# Side-chain swaps in a nanobody against antitoxin HicB

The target is antitoxin HicB from an Actinomycetes bacterium.

Target sequence: MVEVVERKTYHVDAYQDDKWWVLQVQEMPNAISQVKSLDQADEWIREAINIVSDEPEDSFDVVIIPVVGEELEAALAEAREFAAELDQFQQRMARMSRSVVHELSKLNIKGKDIAAILKVSPQRVSQLLKGNK

Starting nanobody, numbered sequentially along the chain: EVQLVESGGGLVQAGESLRLSCAASGSLSDNYSIGWYRQPPGKQREGVAAIKGNDYTLYAESVKGRFAISKANAKNTVYLQMNSLRPEDTAVYYCKVLQDTRRYWGQGTQVTVSS

The two are predicted to dock like this:
């Protein structure tokens, strides 16, 4: 019989207080920590959870949720949406460029000249000729 | 760079008290956590208590109300006052410092609580 172990995920709000980020676990309100920079947040909150709950630090997942205020949250959501749109346009541009590069190559136009025609790097032309992106 | 030395372990009877000390050498920033962990016989190391640079304290549920962590005012020394000791508190007690993303451990001190 294979035992299925489901890992817990803890959601950690990170609030700015002066020069600190205060970390509070939503599911465990008495697990509180603080860091000067968010890149420390995962490790520091795992210590707090371990001490409070006696769960090994590597037995659960952590999601750090910076709380930056309603106006900034709206702006961040808009920026993320725009970044997603940009990615879609980049994917479309790559498909179109690949098609054009292959047609120009069939005309025996050299990669350096293809790069000049498309205004991309010669390295990019080489990638497009390989046909995988 | 931080080095840690634990002291104060020993053999005591259930219901008695011990005070562990952890002396840190080197520079501590104002952004640190100093804590106590223990490893009972045949079990994994578990957290006991921690104190932060801003004096915030954390306790394991099993020791709340019995153990108290504190800092010495003029020293890089942290105390763990252990009251109402039980046989299940028997373990090697380790001091740990978390500073930035680095962890520093002490050598451990044995605490044995007989019934």
């Amino acid at each position: 019989m294979v035992e299925v172990v489901e890992r817990k995920t803890y959601h950690v709000d990170a609030y700015q207080d002066d020069k600190w980020w205060v970390l509070q676990v939503q599911e465990m309100p008495n697990a509180i920590s603080q860091v000067k920079s968010l890149d420390q947040a995962d490790e520091w909150i795992r210590e707090a959870i371990n001490i409070v709950s006696d769960e090994p630090e590597d037995s659960f997942d952590v999601v750090i949720i910076p709380v930056v205020g309603e106006e900034l949250e709206a702006a961040l959501a808009e920026a993320r949406e725009f970044a997603a749109e940009l990615d879609q346009f980049q994917q479309r541009m790559a498909r179109m460029s690949r098609s054009v590069v292959h047609e120009l190559s069939k005309l025996n136009i050299k990669g350096k000249d293809i790069a000049a025609i498309l205004k991309v790097s010669p390295q990019r032309v080489s990638q497009l000729l390989k046909g995988n992106k | 760079e931080v080095q840690l030395v634990e002291s104060g372990g020993g053999l005591v009877q259930a219901g008695e008290s011990l005070r562990l000390s952890c002396a840190a050498s080197g520079s501590l920033s104002d952004n640190y956590s100093i804590g106590w962990y223990r490893q009972p016989p045949g079990k994994q190391r578990e957290g006991v208590a921690a104190i932060k640079g801003n004096d915030y304290t954390l306790y394991a549920e099993s020791v709340k109300g019995r153990f108290a962590i504190s800092k010495a005012n003029a020293k890089n020394t942290v105390y763990l006052q252990m009251n109402s000791l039980r046989p299940e508190d028997t373990a090697v007690y380790y001091c740990k410092v978390l500073q930035d993303t680095r962890r520093y451990w002490g050598q451990g001190t044995q605490v044995t609580v007989s019934s």

All structures and binding effects are model predictions, and experiments might show something different.

## 1. K96R

The K96R variant's predicted affinity for the target decreases. In the starting design, K96 in CDR3 forms a salt bridge with target E47, whereas the variant cannot be placed reliably on the target. Arginine preserves the charge, so its larger head group may fit poorly here. The working design keeps K96.

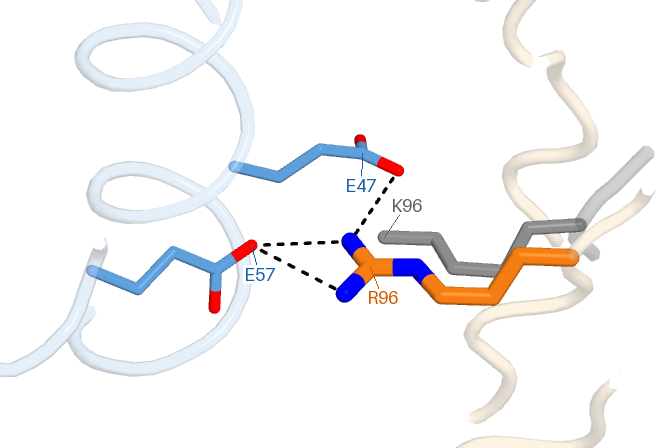
K96R near target E47 and E57, with the old side chain in gray, the new one in orange and target residues in blue. The close-ups each come from a single predicted structure, whose polar contacts are dashed; a bond that most other predictions lack is treated as absent in the text.

## 2. G53P

With G53P, the modelled interaction is greatly reinforced. Glycine in CDR2 makes no lasting contact, but proline rests against target W20 and W44. Its ring probably supplies nonpolar surface for the tryptophans and may stiffen the loop. Binder T101 gains contact with target E43, while binder N31 loses its contacts with target Q40 and W44. P53 enters the working design.

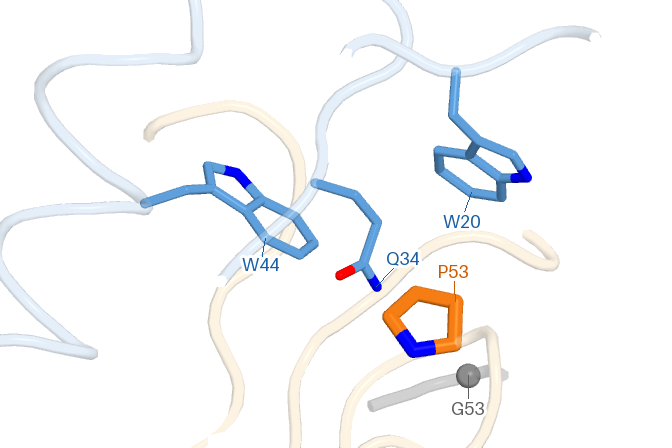
G53P with target W20, Q34 and W44.

## 3. D30E

At first look, D30E seems neutral for predicted binding. D30 in CDR1 forms a salt bridge with target K36, while the longer glutamate finds no stable partner. This exchange suggests that the bridge contributes little. The working design keeps D30.

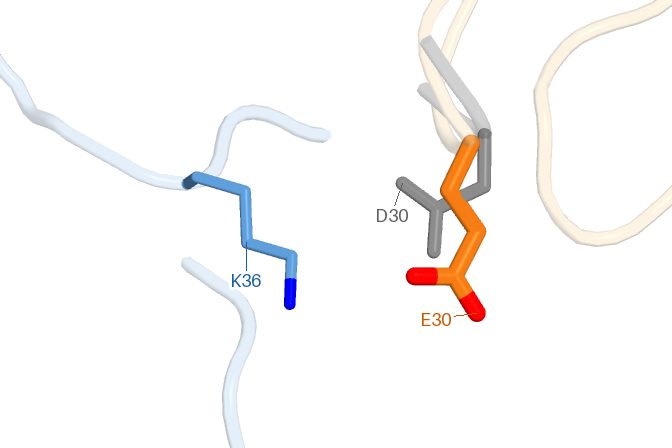
D30E beside target K36.

## 4. L58D

The L58D variant's computed affinity falls. L58 in CDR2 lies against target A48 and I51, and aspartate stays there and also reaches V52. Placing a carboxylate against these nonpolar helix residues probably costs hydration without compensation. Binder Y56 gains contact with target V22, but binder K52 loses its hydrogen bond to target S33, and binder T101 leaves target Q40. L58 stays.

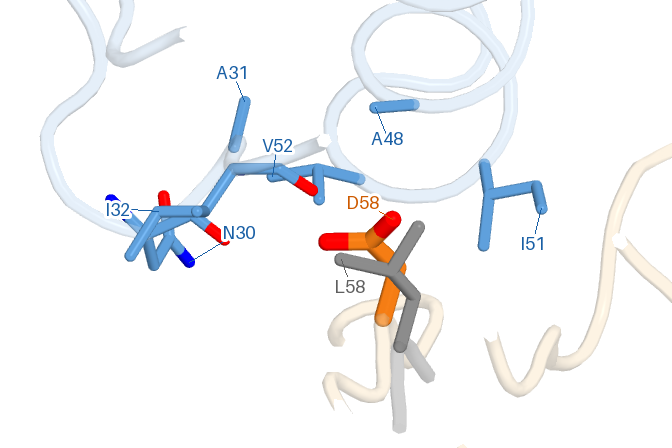
L58D with nearby target residues, including A48, I51 and V52.

## 5. N54L

N54L strengthens the predicted interaction. N54 in CDR2 touches and hydrogen-bonds to target Q34. Leucine gives up the bond, keeps the contact and extends to target W20. Covering the tryptophan appears to outweigh the losses, which also include the hydrogen bond from binder K52 to target S33 and the contacts of binder T101 with target Q40 and E43. L54 joins P53 in the working design.

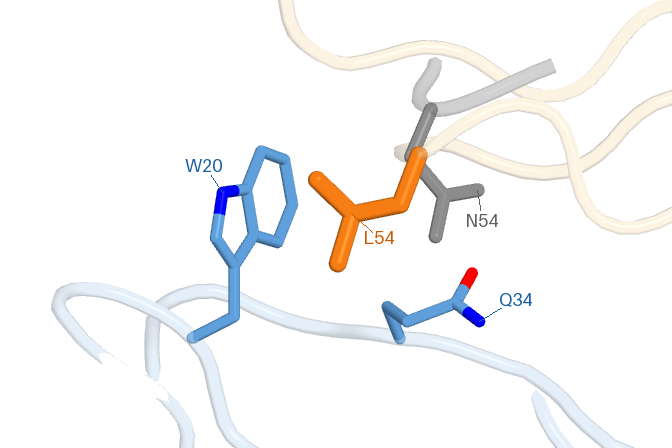
N54L with target W20 and Q34.

## 6. D30E

Retested alongside L54, D30E again appears neutral for modelled binding. The salt bridge from binder position 30 to target K36 disappears as before, with nothing replacing it. The ion pair may be worth little because water competes for both charges. D30 stays.

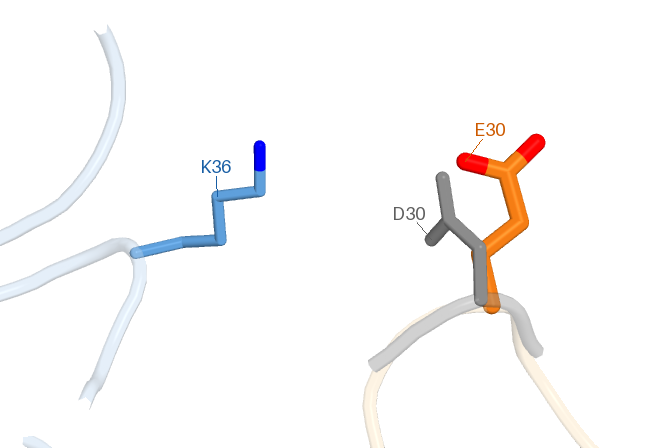
D30E near target K36.

## 7. K52I

The K52I variant's predicted affinity declines. K52 in CDR2 contacts target S33 and A48 and forms a salt bridge with target E47. Isoleucine touches only target S33 and Q34. Binder D30 also loses its bridge to target K36, while binder T101 regains target E43. A branched side chain with no polar group probably suits these polar surroundings poorly. The working design keeps K52.

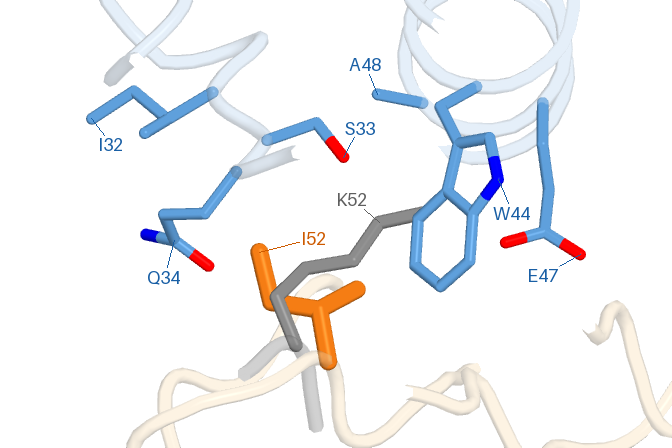
K52I among target residues including S33, Q34, E47 and A48.

## 8. T101S

T101S leaves the computed interaction undisturbed. T101 in CDR3 only grazes target E43, whereas serine hydrogen-bonds to it. The new bond may merely replace one that each partner would make with water. The swap is not carried forward.

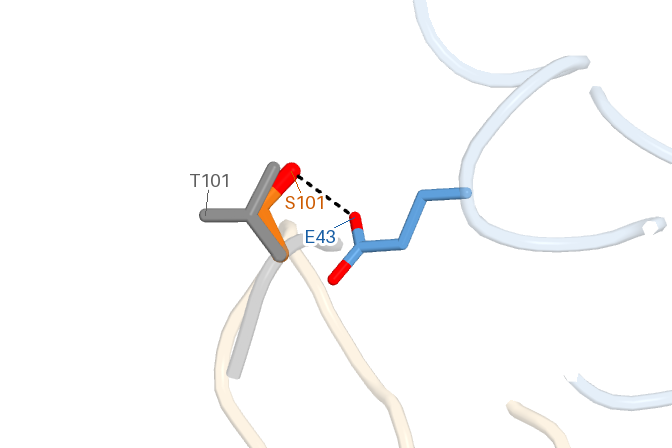
T101S beside target E43.

## 9. R103H

R103H seems to make little difference to predicted binding. R103 in CDR3 forms salt bridges with target E43 and E57. Histidine instead touches and hydrogen-bonds to E43, which binder T101 now also contacts. A full positive charge therefore appears dispensable at this position. R103 stays.

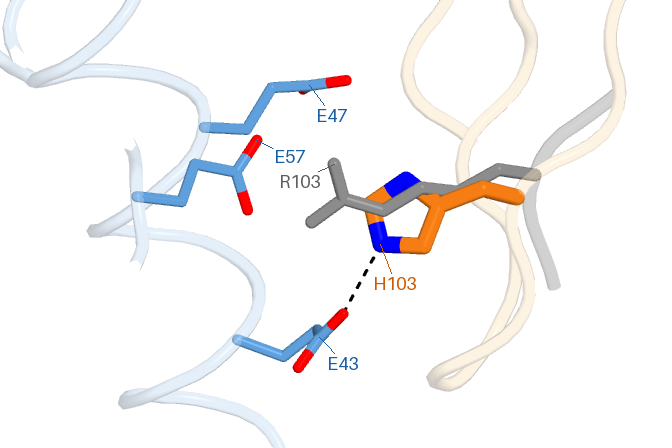
R103H with target E43, E47 and E57.

## 10. D100Y

The D100Y variant's modelled affinity is maintained. Both residues make a backbone hydrogen bond to target W44 from CDR3, and tyrosine adds contact with target Q40. The ring brings no evident benefit, perhaps because this neighbor is polar. The working design keeps D100.

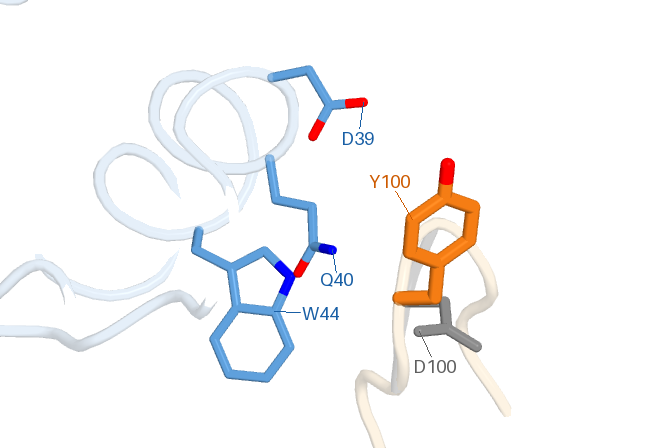
D100Y with target D39, Q40 and W44.

## 11. Q99R

With Q99R, the predicted interaction is essentially unchanged. Glutamine and arginine at this CDR3 position both just brush target W44, so the added charge finds no partner. Binder D30 loses its bridge to target K36 and binder L58 its contact with target I51, without apparent cost. Q99 stays.

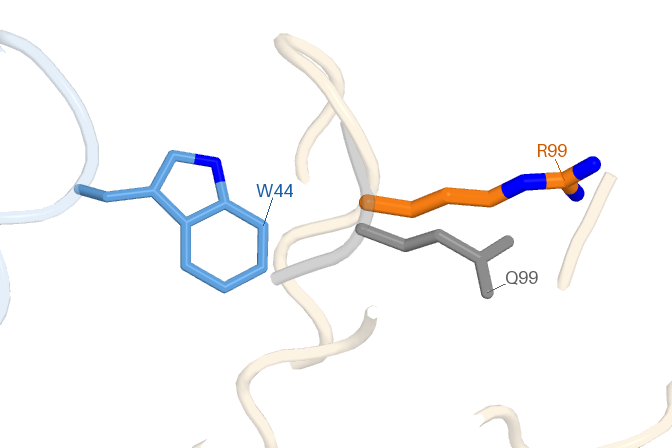
Q99R near target W44.

## 12. D100E

D100E looks neutral for computed binding. The longer acid preserves the backbone hydrogen bond to target W44 and adds nothing. Together with the tyrosine variant, this suggests that side-chain identity matters little at binder position 100. The swap is not adopted.

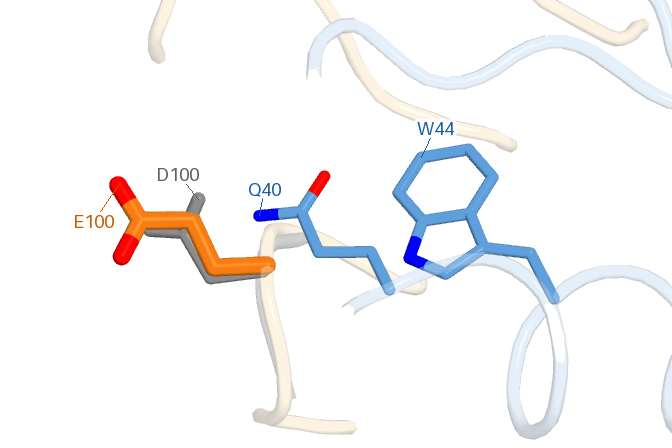
D100E with target Q40 and W44.

## 13. K96N

The K96N variant's predicted affinity drops. Short, neutral asparagine hardly reaches target E47, and the salt bridge is lost. Framework residue Y37 of the binder also leaves target I51, although binder K52 recovers its hydrogen bond to target S33. Since arginine is also unfavorable, the site seems to require lysine's shape and reach as well as its charge. K96 stays.

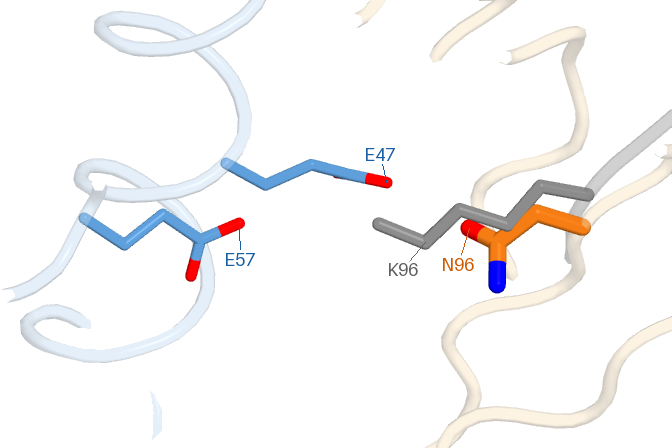
K96N with target E47 and E57.

## 14. S33Y

S33Y severely undermines the modelled interaction. Binder S33 in CDR1 sits against target W44 and hydrogen-bonds to target E47. With tyrosine, no dependable binding arrangement emerges. The new contacts are therefore unknown, but the ring is probably too large for the space serine occupies. The working design keeps its serine.

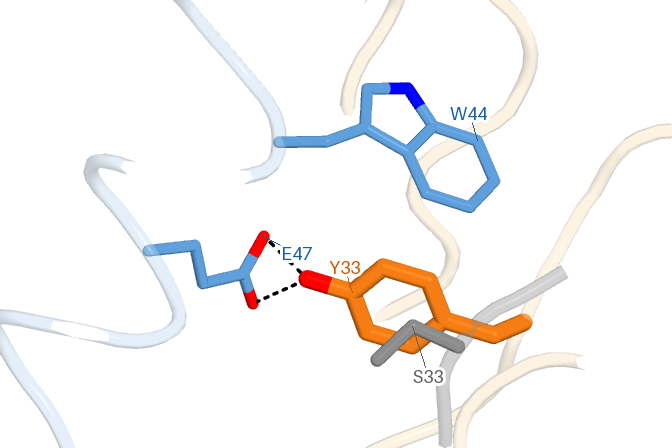
Binder S33Y with target W44 and E47.

## 15. N31Q

N31Q appears to help predicted binding. N31 in CDR1 touches target W20 and K36. Glutamine lies against target W20, V35 and W44, and hydrogen-bonds to target Q40 and the backbone of target K36. Its extra methylene probably lets the amide reach these partners while the chain covers nonpolar surface.

Nearby, binder K52 regains its hydrogen bond to target S33, and binder P53 gains contact and a backbone hydrogen bond with target Q34. Q31 joins P53 and L54 in the working design.

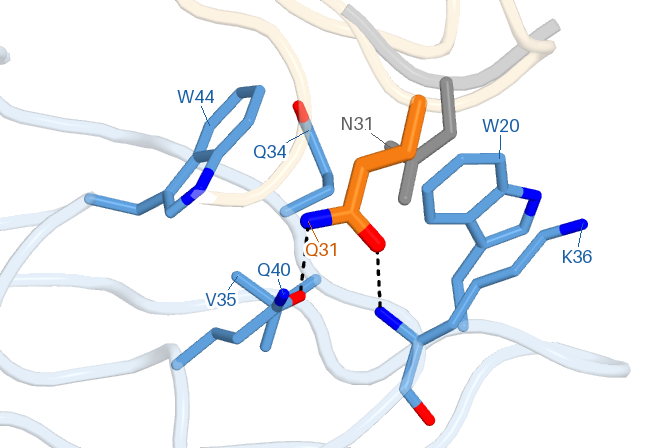
N31Q with target W20, Q34, V35, K36, Q40 and W44.

## 16. K52Q

The K52Q variant's computed affinity holds steady. Glutamine loses the salt bridge with target E47, but keeps the contact and hydrogen bond with target S33 and adds a bond to the backbone of target I32. The backbone hydrogen bond with target Q34 passes from binder P53 to L54. Set beside the isoleucine variant, this suggests that hydrogen bonding can substitute for charge here. K52 stays.

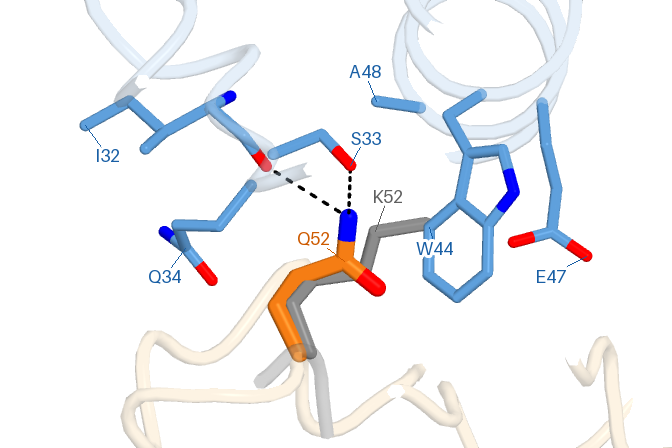
K52Q among target residues including I32, S33, Q34 and E47.

## 17. T101S

In the presence of Q31, T101S again leaves the predicted interaction about the same. Serine replaces threonine's glancing contacts with target Q40 and E43 by a hydrogen bond to E43. Binder D100 loses its backbone bond to target W44, and binder R103 its bridge to E43, so gains and losses may cancel. T101 stays.

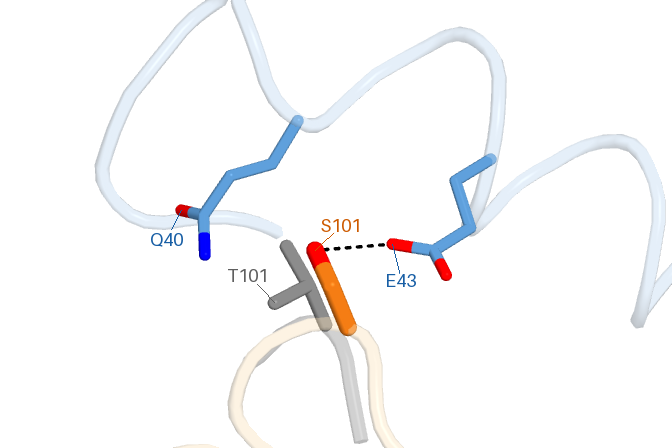
T101S with target Q40 and E43.

## 18. D30E

Combined with Q31, D30E seems neutral for modelled binding. Binder D30 now forms salt bridges with target K19 and K36. Glutamate keeps both and also lies against target W20 and K36. The outcome is similar whether this swap breaks or preserves ion pairs, suggesting that the position has little influence. D30 stays.

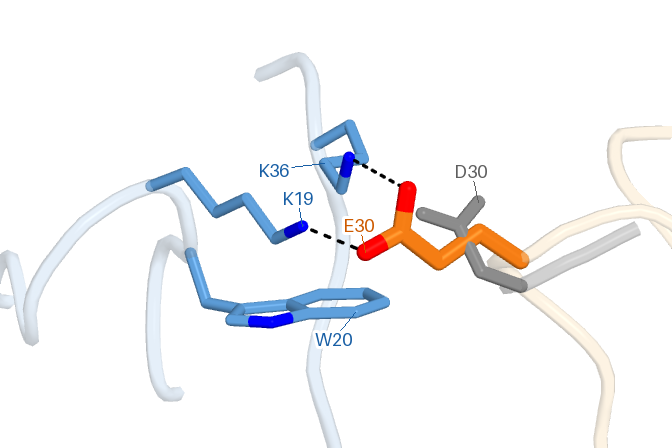
D30E with target K19, W20 and K36.

## What the predictions favor

The best design carries N31Q, G53P and N54L. It has a confidently modelled interface and far better predicted binding than the starting nanobody.

Final sequence: EVQLVESGGGLVQAGESLRLSCAASGSLSDQYSIGWYRQPPGKQREGVAAIKPLDYTLYAESVKGRFAISKANAKNTVYLQMNSLRPEDTAVYYCKVLQDTRRYWGQGTQVTVSS

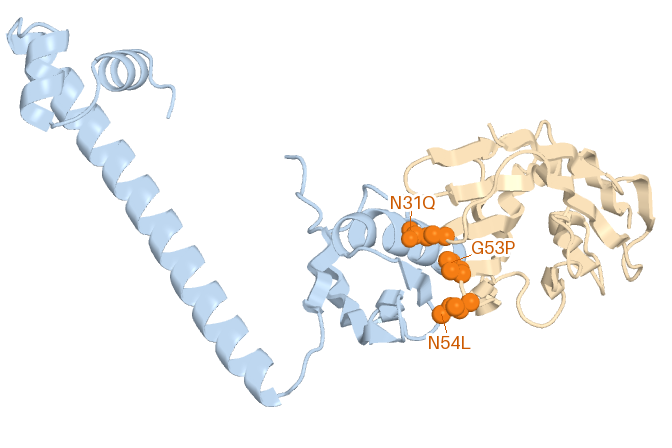
The final complex, with the target in pale blue, the binder in pale orange and side chains that differ from the start as orange spheres.

The predictions favor close coverage of target W20 and W44, and every improvement involves these tryptophans. Proline at binder position 53 meets both, leucine at 54 extends over W20, and glutamine at 31 combines contact with both and hydrogen bonds to neighboring residues. The nonpolar helix patch at target A48, I51 and V52 suits leucine at binder position 58.

Around target E47, the preferred binder residues are lysine at 96 and a small serine at 33. Binder position 52 accepts a long polar side chain, either lysine or glutamine, able to hydrogen-bond to the neighboring target strand. The swaps tested at binder positions 30, 99, 100, 101 and 103 change little, even when they add hydrogen bonds or remove salt bridges.

The changes to avoid in the binder are a bulky ring at 33, a branched nonpolar residue at 52, an acid at 58, and arginine or asparagine in place of K96.